# A nanobody against the helical face of an Hpt domain

A tryptophan, with its broad aromatic ring, is the landmark of the helical site addressed here on an Hpt domain-containing protein from Pseudomonadota. The binder is a nanobody. All structures and binding changes below come from computed models of the interface, not from measurements.

Target sequence: MTREVIALFRTDAVLRLDAIGEAIRSDDAQALSWASHALVGAAGNVGAVAMQSVGMALETHAKTGVVPVNATQQLERLRGYWEKTRAVLDNWL

Starting nanobody: QVQLVESGGGLVQAGGSLRLSCAASGLTFRYYDLGWFRQAPGKEREFVAAIAGPGYTKYADSVKGRFTISRDNSKNTQYLQMNSLKPEDTAVYYCAASDNFILLVLGGADYWGQGTQVTVSS

The two are predicted to dock like this:
């Protein structure tokens, strides 16, 4: 894992999480699907499997055309996994 | 069918400016991360600039402060404004799109344009 990849992920993850939050607030399933997909890709690049798992569930649900009723709870789980992942990656450098 | 079409290349004197455009069909840029790459004769293709869907940008060190990437989602188009051009900027410039920003910056993309020639004379 290069320092460049970690730095890009830290910035990208924050922006994708914020986009998921906005999609949930606006009840926009299409935006949620795309933002979740982008987060899954970013998480995959650094091996953040817990973030990938929750992001994939959100993406899959959003593709059915609805924002899941538990979407806010799932976003909170993602943010928690993000903080743990960031701390691990920061120590690994 | 996805097509990315670059335009705006040409011959310009050192110190001059060019603005490249890339229009897409079959793909909605709003939901993609977009980039520009370039390849000079005898060299590997190199990253120039990228803009993420939310608007975050990244530039190669060699172009920082001189080049600006932007997008206009209503026109399904991205742009590269190139100022203070140098002979070493001479290359074919490629439009790129990806759903993975990190891979895009590292040289991976799902879609590529045909390229447009930029030649900077001294």
């Amino acid at each position: 894992m290069t320092r460049e990849v970690i730095a890009l992920f830290r910035t990208d993850a924050v922006l994708r999480l914020d986009a998921i939050g906005e999609a949930i607030r606006s009840d926009d399933a299409q935006a949620l699907s795309w933002a979740s997909h982008a987060l899954v890709g970013a998480a995959g690049n650094v091996g953040a499997v817990a973030m990938q798992s929750v992001g994939m569930a959100l993406e899959t649900h959003a593709k059915t055309g609805v924002v899941p009723v538990n979407a806010t709870q799932q976003l909170e789980r993602l943010r928690g996994y993000w903080e743990k992942t960031r701390a691990v990656l920061d120590n690994w450098l | 069918q996805v097509q990315l079409v670059e335009s705006g290349g040409g011959l310009v004197q050192a110190g001059g400016s060019l603005r490249l455009s890339c229009a897409a069909s079959g793909l909605t840029f709003r939901y993609y991360d977009l980039g520009w790459f370039r390849q000079a004769p005898g060299k590997e293709r190199e990253f120039v600039a990228a803009i993420a869907g939310p608007g975050y940008t990244k530039y190669a060190d060699s172009v920082k402060g001189r080049f600006t990437i932007s997008r206009d989602n209503s026109k399904n188009t991205q742009y590269l404004q190139m100022n203070s051009l140098k002979p070493e900027d001479t290359a074919v410039y490629y439009c790129a799109a990806s759903d993975n920003f990190i891979l895009l910056v590292l040289g991976g993309a799902d879609y590529w344009g045909q390229g447009t020639q930029v030649t900077v004379s001294s």

Residues are numbered sequentially along each chain, not by an antibody scheme. All three binding loops initially reach the target. In CDR1, Tyr31 rests on target Trp34, and Asp33 forms a salt bridge with target Arg16. In CDR2, Pro54, Tyr56 and Lys58 together cover target Leu8, Thr11, Leu15 and Arg16. In CDR3, Asp99 and Asn100 supply hydrogen bonds, while Ile102 and Val105 meet a nonpolar patch around target Leu8.

Every edit is made to the nanobody, and each trial is built on and compared with the running best.

## The CDR2 turn

Trial 1, Gly55Asp, gives a poorer predicted binder. Gly55 has no steady target contact, and the variant cannot be placed with confidence. The loop may need glycine's backbone freedom here, though the contacts offer no explanation.

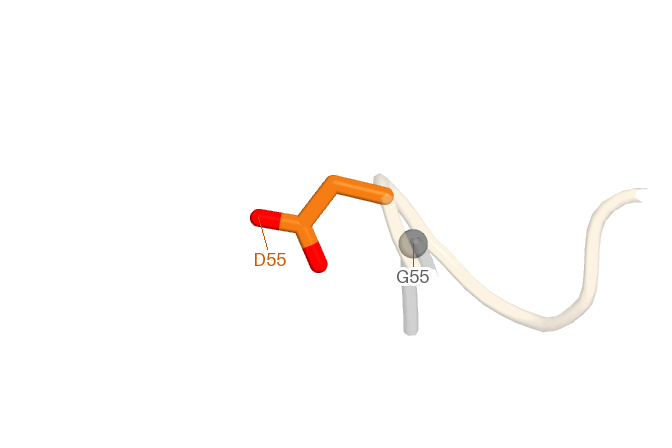
Gly55Asp is shown with the old residue gray and the new one orange; target residues, blue in other close-ups, are too distant to appear. These views use one predicted model apiece and draw its polar contacts as dashes; the text follows the consensus of the predictions, so the two can differ.

Trial 2 pairs Gly53Gln with Pro54Tyr, for a predicted loss. Gly53 originally grazes target Arg16, and Pro54 lies against target Leu15 and Arg16. The variant has no reliable pose; perhaps the loop, in its starting surroundings, cannot accommodate both larger residues.

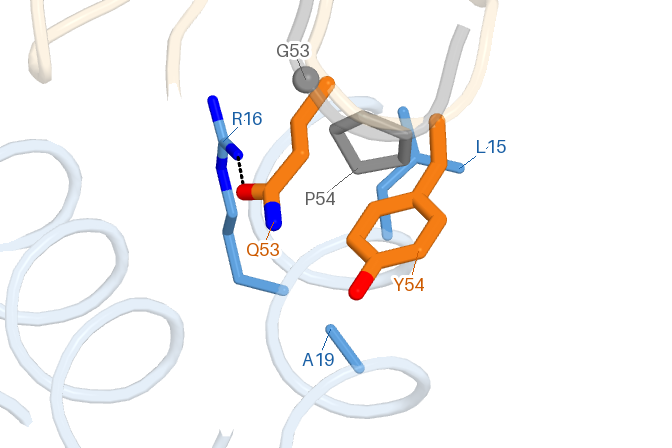
Gly53Gln and Pro54Tyr appear with target Leu15, Arg16 and Ala19.

Trial 3 combines Arg30Asn, Gly53Gln and Pro54Tyr, and is predicted to bind more weakly. Arg30 has no lasting contact to give up, and replacing it does not rescue the CDR2 pair. The pose is again uncertain, and the starting design remains the running best.

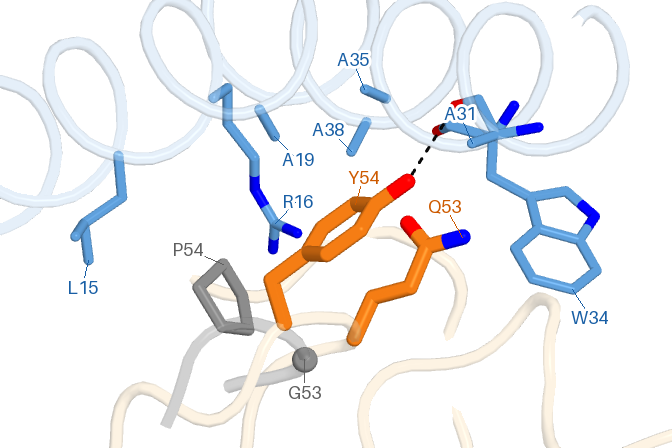
Gly53Gln and Pro54Tyr are drawn among target residues including Leu15, Arg16 and Trp34.

## CDR3 and the contacts around target Leu15

Trial 4, Gly108Arg, brings a predicted gain and is carried forward. Neither residue at this CDR3 position holds a steady target contact, although binder Tyr32 now settles on target Trp34. The effect may be indirect, since no contact of the arginine accounts for it.

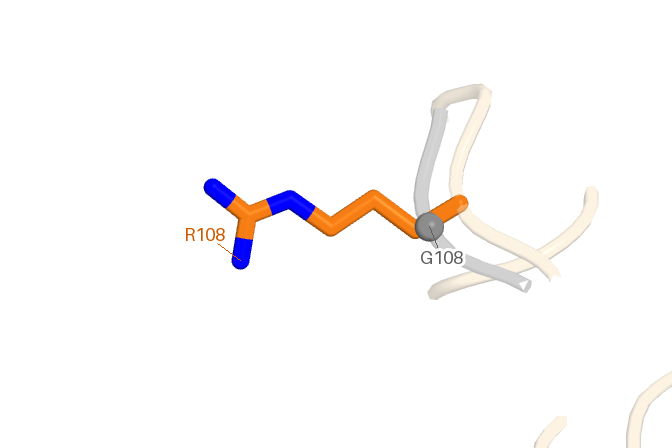
Gly108Arg is shown with no target residue near enough to draw.

Trial 5 makes Ala52Ile, Pro54Tyr and Leu103Arg, yielding a better predicted binder and a new running best. Where Ala52 only brushes target Arg16, Ile52 packs against target Leu15. Tyr54 gives up proline's contact with that leucine, and position 103 stays at the fringe of target Asn45. Elsewhere, binder Phe101 gains target Asp12, while binder Tyr32 leaves target Trp34. The nonpolar pairing of isoleucine with leucine is a plausible benefit, but the three edits cannot be separated.

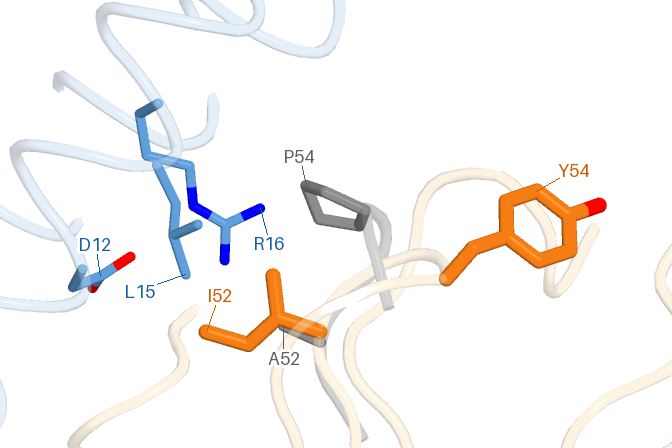
Ala52Ile and Pro54Tyr appear with target Asp12, Leu15 and Arg16, the old binder laid onto the new pose.

In trial 6, Phe101Ile and Ile102Val cause a large predicted loss. Beforehand, Phe101 covers target Leu8 and Asp12, and Ile102 nestles among target Val5, Leu8, Phe9 and Asn45. Afterwards, no dependable pose emerges. Both replacements are nonpolar but smaller, suggesting that hydrophobic character alone is insufficient here.

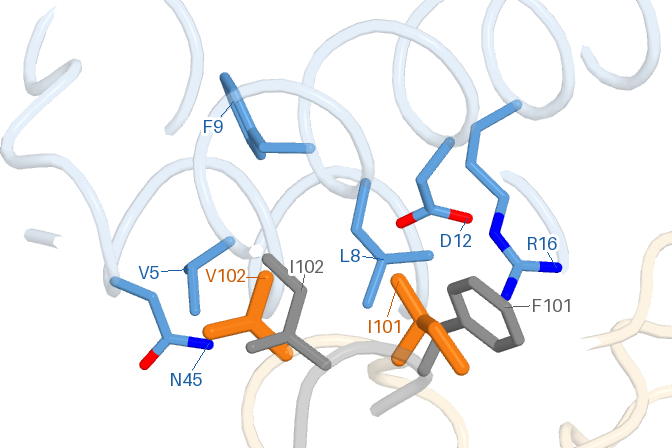
Phe101Ile and Ile102Val are shown by target Val5, Leu8, Phe9, Asp12 and Asn45.

Trial 7, Asp99Ser, is predicted to bind more weakly. Asp99 both lies against target His37 and hydrogen-bonds to it, whereas serine only skims target His37 and Ala38. Serine can form hydrogen bonds too, but probably lacks the reach or charge that suits this histidine.

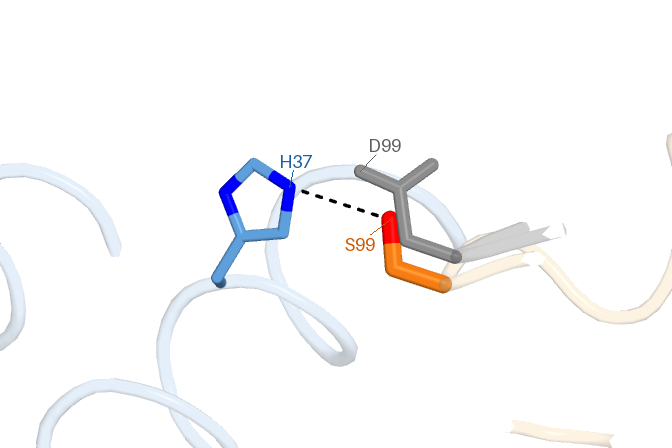
Asp99Ser is drawn beside target His37.

Trial 8 combines Ile52Ser and Val105Gly, producing a far poorer predicted binder. The edits remove the side chains resting on target Leu15 and Leu8, respectively, and the variant's placement is uncertain. Lost nonpolar packing is the likely cost, though each edit's share is unknown.

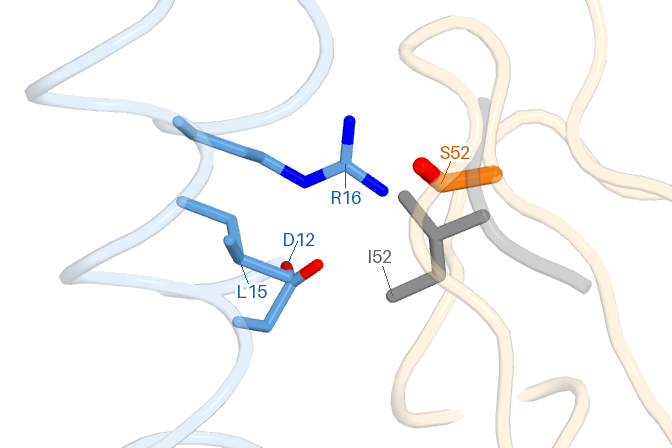
Ile52Ser appears with target Asp12, Leu15 and Arg16.

## From target Trp34 to the Leu8 patch

With Phe29Ser and Gly53Gln, trial 9 is predicted to bind more tightly and becomes the running best. Neither old residue has a steady contact; now Gln53 lies against target Trp34, and Ser29 lightly touches it. Binder Tyr31 switches its hydrogen bond from target Gln30 to Arg16, and binder Leu106 gains target Glu4 and Leu8.

Glutamine's flat amide may suit the tryptophan ring, although either edit could contribute. The Gln53 and Tyr54 pair from trials 2 and 3 is now present in an improved design, so its effect appears to depend on the surrounding sequence.

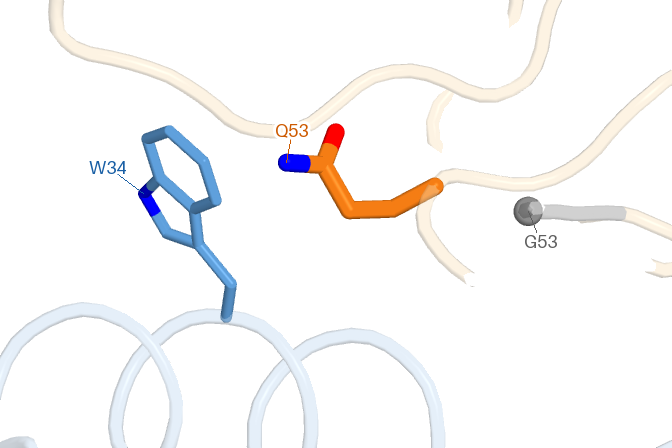
Gly53Gln is shown beside target Trp34.

Trial 10, Phe101Lys with Ile102Gln, results in a large predicted loss. In the running best, Phe101 meets target Asp12, and Ile102 meets target Leu8, Phe9 and Asn45; the variant has no trustworthy pose. Lysine could in principle pair with the aspartate, but two polar side chains probably serve this largely nonpolar patch badly.

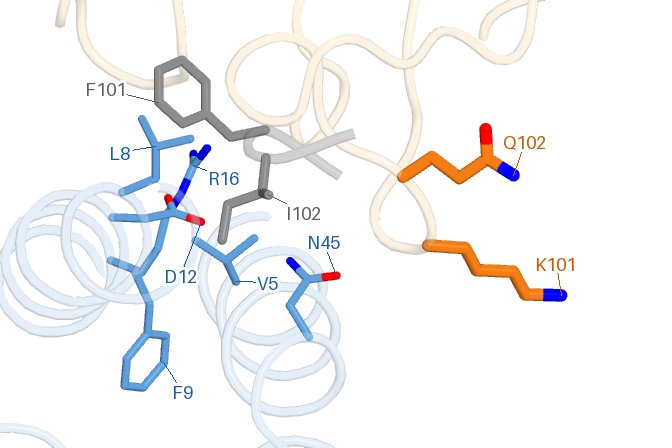
Phe101Lys and Ile102Gln, laid onto the earlier design's pose, appear by target Leu8, Phe9, Asp12 and Asn45.

Trial 11, Ile52Leu, is a poorer predicted binder. Isoleucine's packing against target Leu15 and Arg16 dwindles to a light touch. Binder Gln53 also leaves target Trp34, and binder Tyr31 trades target Arg16 for Gln30. Because the two side chains are isomers, the difference probably lies in shape: isoleucine branches closer to the backbone.

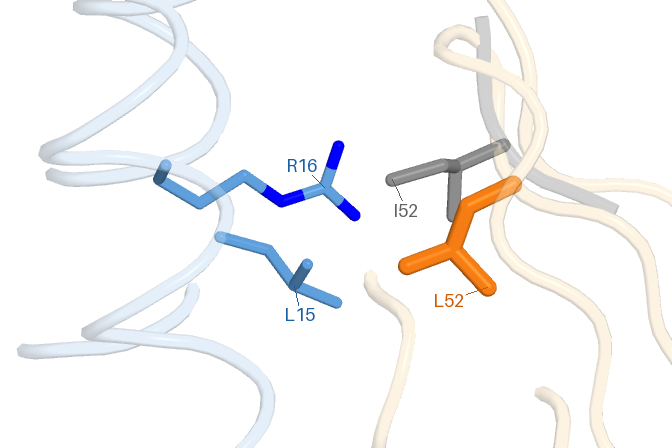
Ile52Leu is drawn with target Leu15 and Arg16.

Trial 12 introduces Arg30Thr and Asn100Thr, and is predicted to bind much more weakly. Arg30 merely grazes target Trp34, whereas Asn100 hydrogen-bonds to target Asn45 and the backbone of target Gly41. Loss of that amide is the likelier cause, but the edits come together and the new pose is unresolved.

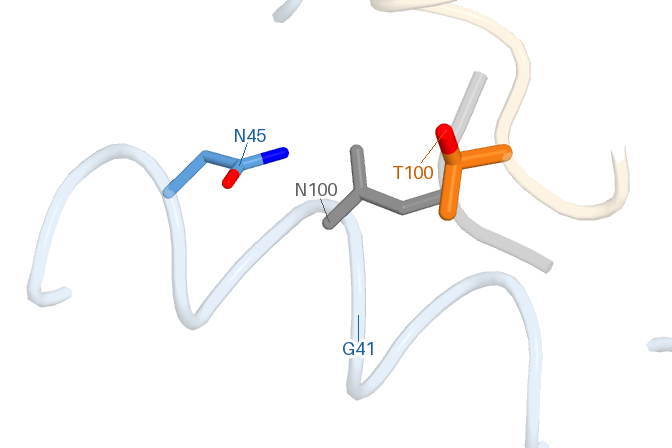
Asn100Thr is shown with target Gly41 and Asn45.

A predicted loss follows Leu106Gly in trial 13. Leucine rests on target Glu4 and Leu8, and glycine keeps neither contact, presumably leaving the edge of the patch uncovered. The other loops adjust as well: binder Tyr31 trades target Arg16 for Gln30, and binder Tyr32 gains target Trp34 as Gln53 loses it.

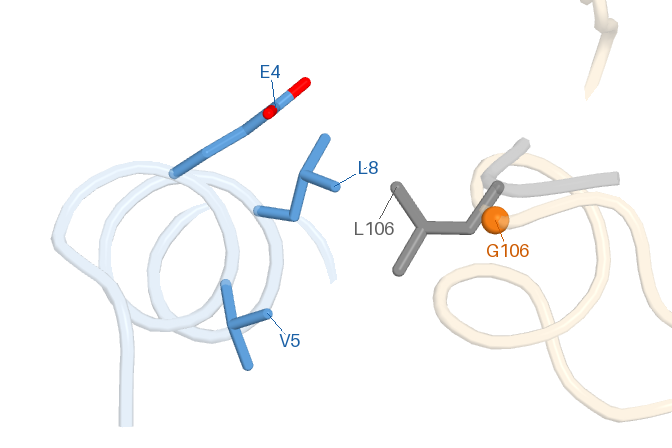
Leu106Gly appears beside target Glu4, Val5 and Leu8.

Trial 14 makes Ile102Val alone and gives a far poorer predicted binder. Valine retains target Leu8 and Phe9 but contacts Asp12 instead of Asn45. Binder Tyr31, Gln53 and Leu106 lose target Arg16, Trp34 and Glu4, respectively. Removing a single carbon seems to alter how all three loops sit.

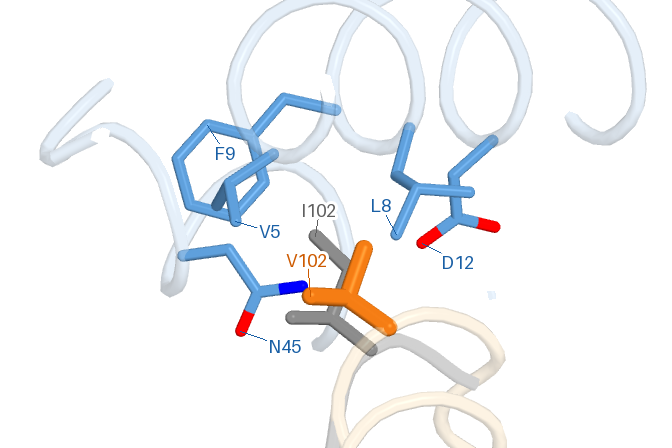
Ile102Val is drawn among target Val5, Leu8, Phe9, Asp12 and Asn45.

In trial 15, Gln53Arg leads to a large predicted loss. Glutamine's packing on target Trp34 gives way to glancing contacts with target Arg16 and Ala31, and binder Tyr31 and Leu106 lose target Arg16 and Leu8, respectively. Arginine may be too long here, and its positive charge may be unwelcome beside the target's own arginine.

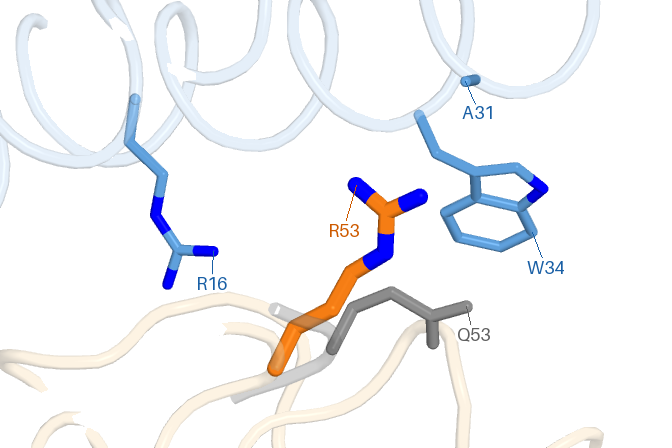
Gln53Arg is shown with target Arg16, Ala31 and Trp34.

Trial 16, Ile102Leu, is predicted to bind far more weakly. Like valine, leucine keeps target Leu8 and Phe9 but exchanges Asn45 for Asp12. Binder Gln53 gains hydrogen bonds to the target backbone, yet binder Asp99 and Tyr31 lose theirs to target His37 and Arg16. With side-chain size unchanged, the result points to a need for isoleucine's particular shape.

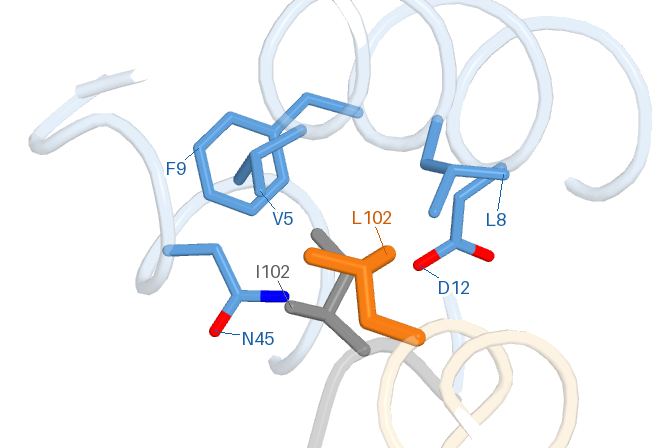
Ile102Leu appears among target Val5, Leu8, Phe9, Asp12 and Asn45.

## The flank of CDR2

Trial 17, Lys58Phe, is a better predicted binder and is kept. Lysine lies on target Leu8, whereas phenylalanine meets target Leu15 in a shifted pose. Binder Arg30 now packs against target Trp34 and hydrogen-bonds to it through its own backbone, while binder Gln53 bonds to the backbone of target Ala31. Binder Tyr31 loses its bond to target Arg16, and binder Tyr56 leaves target Thr11. An aromatic ring plausibly suits the leucine, though the repositioning may matter as much.

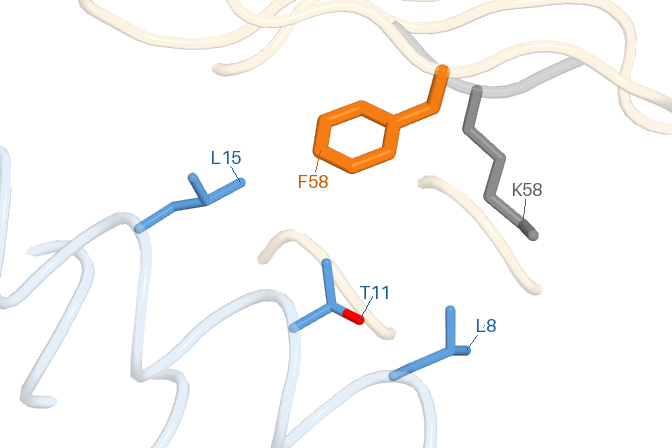
Lys58Phe is shown with target Leu8, Thr11 and Leu15.

## The whole interface

The design from trial 17 is the best overall, a far better predicted binder than the start, with a confidently modelled interface. It carries Phe29Ser, Ala52Ile, Gly53Gln, Pro54Tyr, Lys58Phe, Leu103Arg and Gly108Arg.

Final nanobody: QVQLVESGGGLVQAGGSLRLSCAASGLTSRYYDLGWFRQAPGKEREFVAAIIQYGYTFYADSVKGRFTISRDNSKNTQYLQMNSLKPEDTAVYYCAASDNFIRLVLGRADYWGQGTQVTVSS

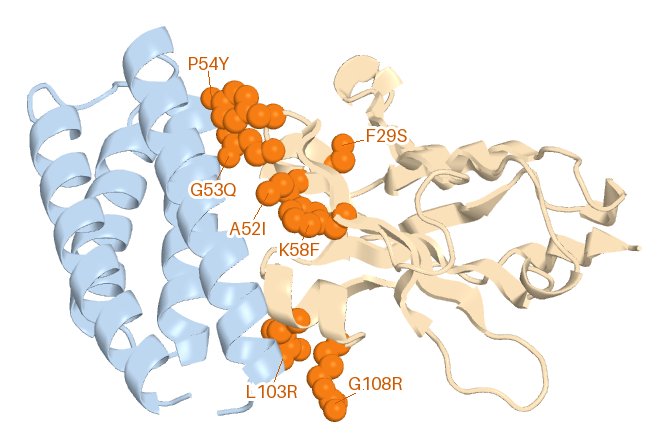
The whole complex shows the target in pale blue and the binder in pale orange, with side chains that differ from the start as orange spheres.

The predictions favor closely fitted nonpolar side chains along the target's Leu8 to Leu15 stretch. Binder Ile102 meets target Leu8, Phe9 and Asn45, supported by binder Val105 and Leu106 on Leu8 and binder Phe101 on target Asp12. Binder Ile52, Tyr56 and Phe58 gather around target Leu15, while binder Tyr54 extends to target Ala19 and Glu22.

Around this core, the favored design has matched polar partners: binder Asp33 for target Arg16, binder Asp99 for target His37, and binder Asn100 for target Gly41 and Asn45. Of these, only Asp99 is tested alone. Target Trp34 is surrounded by binder Arg30, Tyr31, Gln53 and framework Arg71, with the neutral glutamine also bonding to the target backbone at Ala31 and Ala35.

The predictions disfavor trimming the nonpolar contacts or making them polar, shortening the hydrogen-bonding side chains of CDR3, and placing arginine at binder position 53 or aspartate at 55. Even conservative swaps are costly where the fit is close: isoleucine is preferred to leucine at binder position 52, and strongly preferred to both leucine and valine at 102.